The target is the RNA polymerase-binding transcription factor DksA, from Gammaproteobacteria.

Target sequence: MNENQLKYFRKILETWKKKIDKKTNQQTVQIQNISENFPDPIDRAVQEEEFNLELRNRDRERKLIEKIDHTLHKIDLKKFGYCVNCKVEIGLRRLEANPIADLCIECKTMDEIREKQIKNHQK

Starting minibinder sequence: PPLTRSGGKRRMRRILDRAKAAAADDPAKVRELEKLYEMALENFDVLVDAFLPPPNSDVISEEGAEPILEFIERFANLMRRVAAQ

A model of the two together, with the target as the first chain:
């Protein structure tokens, strides 16, 4: 993979991270404001449910940020685009479809088959 | 109209169907297009999950609309290139 291809993927990932970071900062401010203003008991129950949903959204955002940072680190180390299991190249077409992929199609397929066989065997 | 998870998936499915129609005489290419679509859907769902507003809904946030539309456009360009090769 040449340096222009690495710059292409880095730009995509940095754009995603920047947009997620901006959203997370806005949500943190709103959560703090909700916590400080607990209205009557009915409004509190509604606000508590919204707060719990926001915490779950933040968990999903954090997990994606972690995958992006991990992938950006691989780009810096020239390890980007290799399967973490078998170390073969994932392929440019597949990486363009999913830049944060960490398994080649064969290892990903094997994991899916193994999961199905485990479920069927447990009957 | 605002971008939704389900609307984005319908658009990606239409992109797949057009690419498959363009490559219909080559079964190996059709299989490759389908595999790329499955990988792109997985990434699409992960990306959309990061941009759903609370409470969770199908509607993608304003901050997420641009990068998700850019992702769909890149997916469309990829599928056209693979179908034409």
């Amino acid at each position: 993979m040449n340096e222009n291809q690495l710059k292409y993927f880095r730009k995509i990932l940095e754009t995603w991270k920047k947009k997620i970071d901006k959203k997370t900062n806005q949500q943190t401010v709103q959560i703090q404001n909700i916590s400080e203003n607990f209205p009557d008991p009915i409004d509190r129950a509604v606000q508590e449910e919204e707060f719990n949903l926001e915490l779950r959204n933040r968990d999903r955002e954090r997990k994606l940020i972690e995958k992006i940072d991990h992938t950006l680190h691989k780009i810096d180390l020239k390890k980007f685009g290799y399967c973490v299991n078998c170390k073969v190249e994932i392929g440019l077409r597949r990486l363009e479809a999913n830049p944060i992929a960490d398994l080649c199609i064969e290892c990903k397929t094997m994991d899916e088959i193994r999961e199905k066989q485990i479920k069927n065997h447990q009957k | 109209p605002p971008l939704t998870r389900s609307g984005g998936k319908r658009r990606m499915r239409r992109i797949l169907d057009r690419a498959k129609a363009a490559a219909a005489d080559d079964p190996a290419k059709v299989r490759e297009l389908e595999k790329l679509y499955e990988m792109a859907l997985e990434n699409f769902d992960v990306l959309v999950d990061a941009f759903l507003p609370p409470p969770n809904s199908d509607v993608i946030s304003e901050e997420g609309a641009e990068p998700i539309l850019e992702f769909i456009e890149r997916f469309a360009n990829l599928m056209r290139r693979v179908a034409a090769q």

Every structure and every effect on binding described here comes from computation, and none has been measured.

What happens if we mutate the binder from L to M at position 36 and E to Y at position 42? The modelled interaction gets weaker, so the starting design remains the current lead. L36 rests against the target's R93 and R94, and E42 forms a salt bridge with its K108. Neither replacement holds a steady contact, and the binder docks differently.

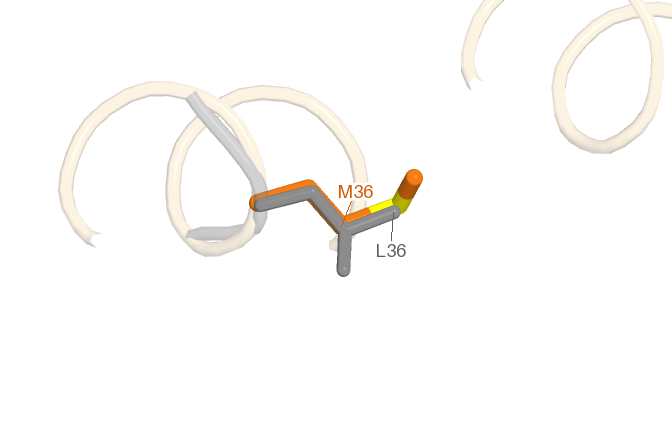
L to M at position 36, with the old binder overlaid on the new pose, the old side chain gray, the new one orange, and no target residue (blue elsewhere) near enough to draw. These views use one predicted model apiece and draw its polar contacts as dashes; a bond that most other predictions lack is treated as absent in the text.

What about A to Y at position 50 with P to W at position 67? This variant is far less likely to bind, by the model, and is dropped. A50 nestles against the target's I20 and E61, and P67 against its K19. The variant cannot be placed reliably, perhaps because two large rings crowd these spots.

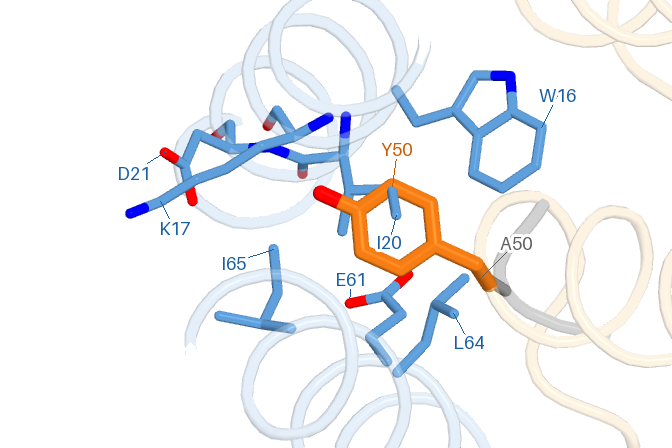
A to Y at position 50, overlaid on the earlier pose near target I20, E61 and L64.

How do N to F at position 43 and R to L at position 74 fare? Predicted binding hardly changes, and the current lead stays. F43 keeps the contacts with target W16 and N98 and adds P99 and I100, but L74 gives up target I12. Other contacts come and go, so gains and losses may cancel.

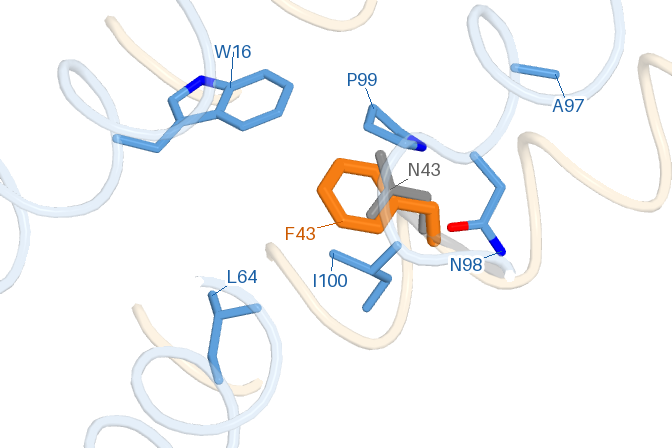
N to F at position 43, with target W16, N98, P99 and I100.

What follows from M to D at position 39 and L to N at position 52? The modelled interaction gets stronger, and this variant becomes the current lead. Where M39 lay against target R94 and N98, D39 forms a salt bridge with R94, while binder E32 shifts from R94 to R93. Position 52 only grazes the target either way, so placing an acid beside these arginines is the likelier cause.

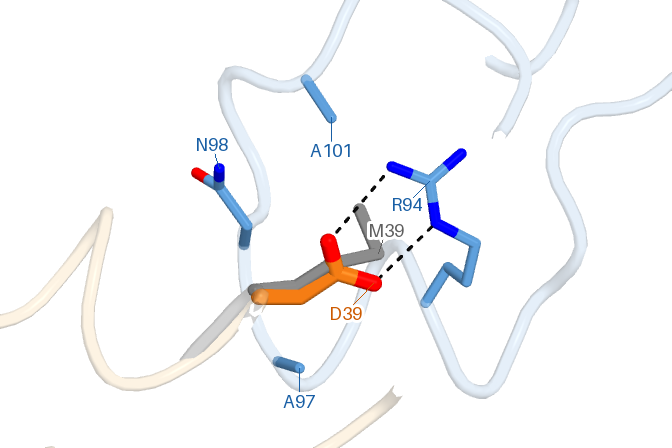
M to D at position 39, with target R94, A97 and N98.

Where do E to M at position 32 and E to V at position 70 take us? Binding becomes far less likely, by the model, and neither mutation is kept. E32 had a salt bridge with target R93, whereas E70 had no lasting partner. No trustworthy pose emerges, possibly because the binder sheds two acids while facing a basic surface.

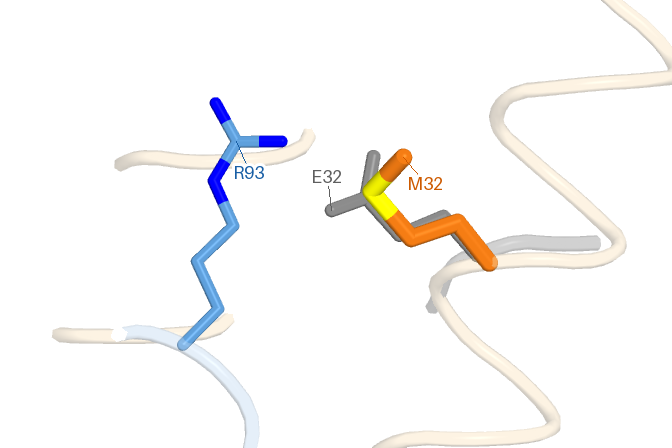
E to M at position 32, beside target R93.

What if we try D to H at position 39 and Q to E at position 85? The modelled interaction weakens, so the current lead stands. H39 still touches target R94 but loses the salt bridge, while E85 turns a hydrogen bond with target R93 into one. A charge pair at the binder's tip apparently cannot replace the one at position 39.

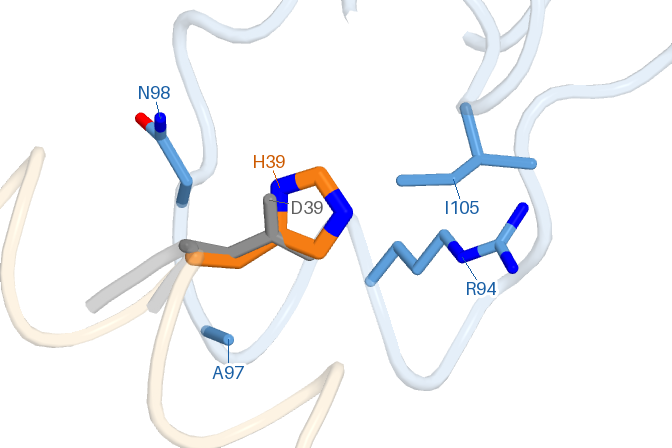
D to H at position 39, with target R94, N98 and I105.

How does the binder respond to A to K at position 50 and E to Y at position 66? By the model it is much less likely to bind, and the variant is set aside. In the current lead, A50 touches target L64 and E66 pairs with target K19. With no dependable pose, we can only suspect that adding a long, positive side chain and removing an acid suits this lysine-rich region poorly.

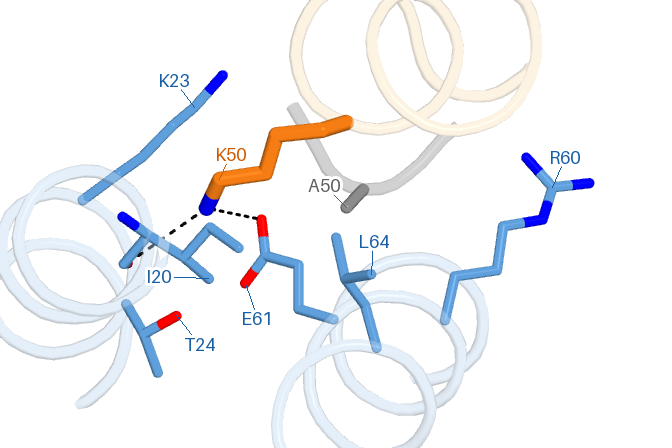
A to K at position 50, with target K23, R60, E61 and L64.

What would you expect of V to L at position 46 and E to I at position 70? The modelled interaction is about as strong as before, and the current lead is retained. L46 meets target K67 instead of L64, and position 70 still has no regular contact. The acid at 70 thus seems dispensable, which casts suspicion on losing E32 in the earlier pair.

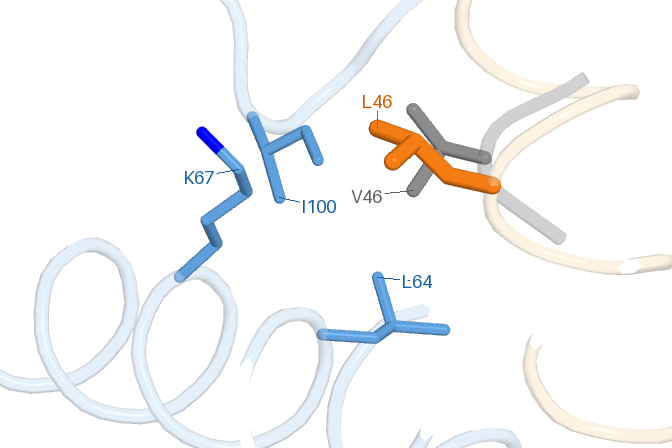
V to L at position 46, with target L64, K67 and I100.

And D to Y at position 39 with R to V at position 81? The model rates this variant less likely to bind, so it goes no further. Salt bridges from D39 to target R94 and from R81 to target E96 disappear, and Y39 lands on target I34 in a different pose. Those charge pairs may help set where the binder sits.

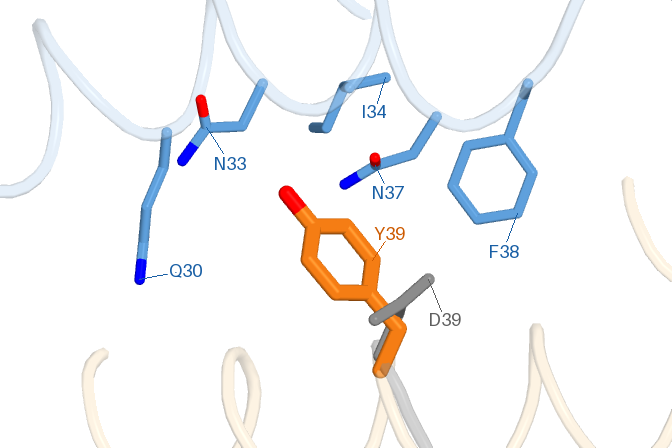
D to Y at position 39, with the old binder overlaid on the new pose near target N33, I34 and F38.

What comes of N to M at position 43 and P to E at position 55? The modelled interaction strengthens, and both mutations join the current lead. N43 touched target N98, whereas the flexible, nonpolar M43 spreads across W16, N98, P99 and I100, and binder F71 also reaches W16. In the binder's loop, E55 trades proline's contact with target L53 for a salt bridge with R56. Either mutation could be responsible, and recall that F43 reached the same patch without a net gain.

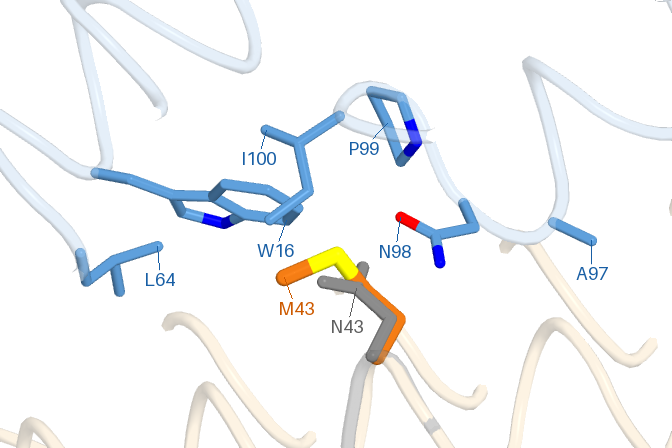
N to M at position 43, with target W16, N98, P99 and I100.

How about V to D at position 46 and V to I at position 82? Predicted binding stays level, and neither is adopted. D46 exchanges a nonpolar contact with target L64 for a salt bridge with K67, seemingly an even trade. I82 leans on target R93 just as valine did.

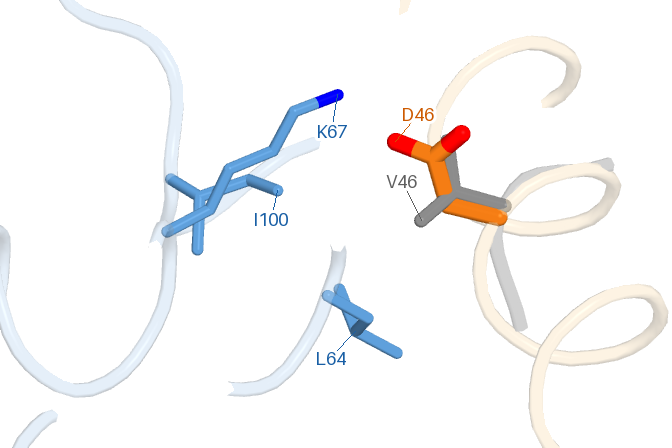
V to D at position 46, with target L64, K67 and I100.

What do P to W at position 54 and V to D at position 82 bring? The variant is about as likely to bind, by the model, so the current lead holds. P54 only brushed target R60, and W54 finds no steady partner. D82 adds a salt bridge with target R93, but binder E32 no longer lies against that arginine, which may offset the gain.

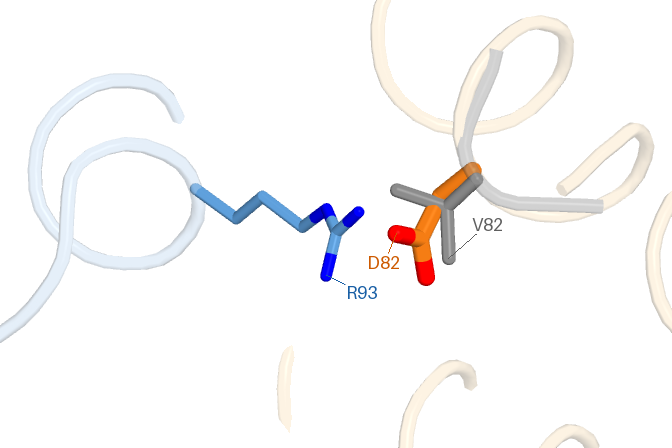
V to D at position 82, beside target R93.

What if V to M at position 46 accompanies V to I at position 82? The modelled interaction is essentially unchanged, and both valines stay. M46 reaches target K67 and I100 in place of L64, while I82 remains on target R93. Both positions appear tolerant of several side chains.

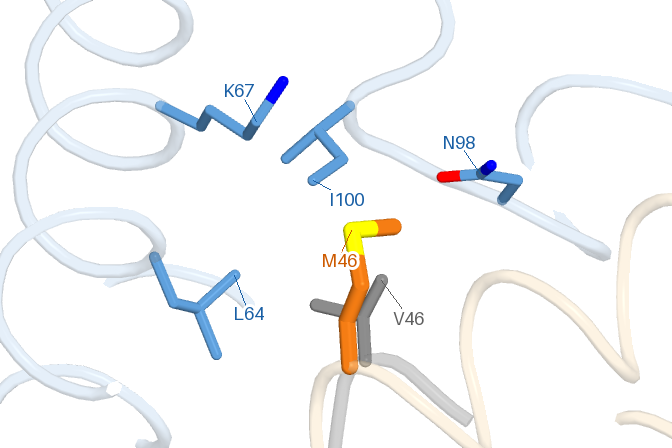
V to M at position 46, with target L64, K67 and I100.

How do E to Y at position 63 and R to F at position 74 play out? The modelled interaction gets much weaker, and the variant is discarded. E63 only skimmed the target, whereas Y63 lies against its K19 and K23 and hydrogen-bonds to the K19 backbone. F74 leaves target I12 for Y8 and E96. These contacts do not explain so large a drop.

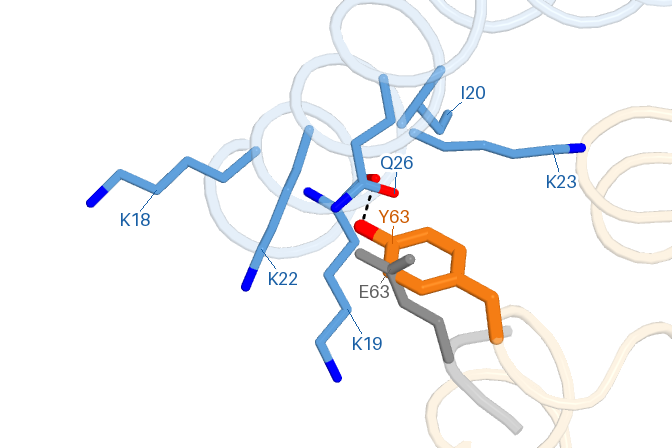
E to Y at position 63, with target K19, K22, K23 and Q26.

What is the effect of E to Q at position 66 and L to E at position 78? Binding is far less likely, by the model, and we keep the current lead. E66 paired with target K19, and L78 sat against target R93, E96 and A97. The new pose is uncertain, but Q66 lacks the charge for that pairing, and E78 plausibly puts an acid beside E96.

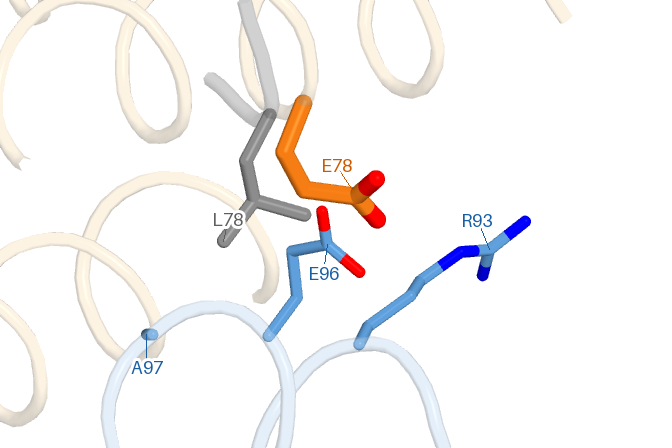
L to E at position 78, with target R93, E96 and A97.

What happens with E to Y at position 42 and A to Y at position 50? The modelled interaction is weaker, so neither carries forward. Y42 loses the salt bridge with target K108 and scarcely reaches N98. Y50 does find room here, adding target I20 and E61 to alanine's partners, K23 and L64. The lost charge pair may outweigh that extra contact.

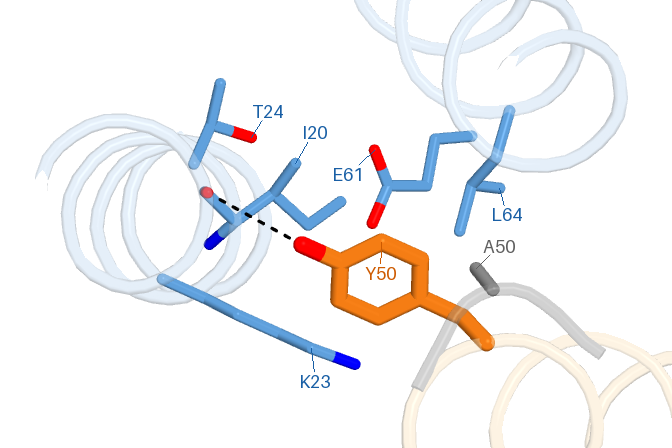
A to Y at position 50, with target I20, K23, E61 and L64.

And what of A to R at position 50 with R to I at position 74? The model makes this variant much less likely to bind, leaving the current lead in place. A50 touched target L64 and made a backbone hydrogen bond with K23, while R74 lay on target I12. No reliable placement is found, and as with lysine, a long, positive side chain near target K23 and R60 may be unwelcome.

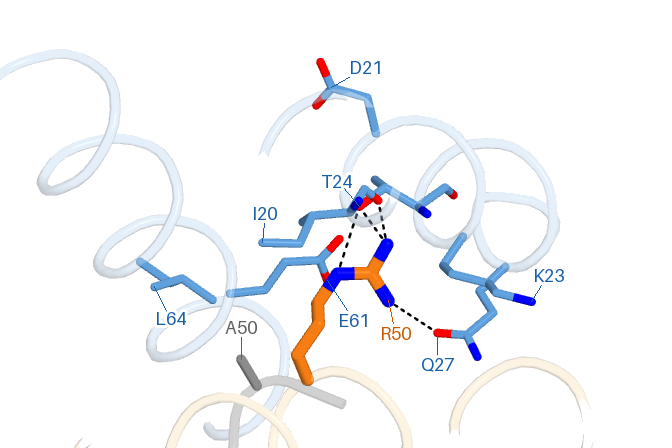
A to R at position 50, with target I20, K23, E61 and L64.

The best design overall carries M to D at position 39, N to M at position 43, L to N at position 52 and P to E at position 55. By the model, it is far more likely to bind than the starting design, and its interface is predicted with confidence.

Final sequence: PPLTRSGGKRRMRRILDRAKAAAADDPAKVRELEKLYEDALEMFDVLVDAFNPPENSDVISEEGAEPILEFIERFANLMRRVAAQ

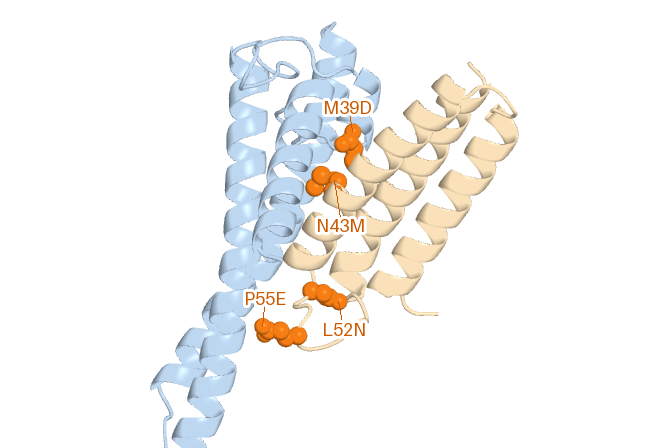
The whole final complex, with the target pale blue, the binder pale orange and the side chains that differ from the start as orange spheres.

So what does DksA want from a binder? The predictions favor acids facing its basic residues: binder E32 with target R93, D39 with R94, E42 with K108, E55 with R56 and E66 with K19. Binder R81 supplies the reverse pairing with target E96. They also favor nonpolar side chains around the target's W16, from binder M43, L47 and F71, and against its R93 region, from binder L36 and L78. Binder positions 46 and 82 accept either nonpolar or acidic residues.

The predictions argue against removing those paired acids, putting an acid at position 78 or replacing the small A50 with something large, especially something positive. Since the mutations all come in pairs, each preference is an inference, and added contact alone does not guarantee stronger predicted binding.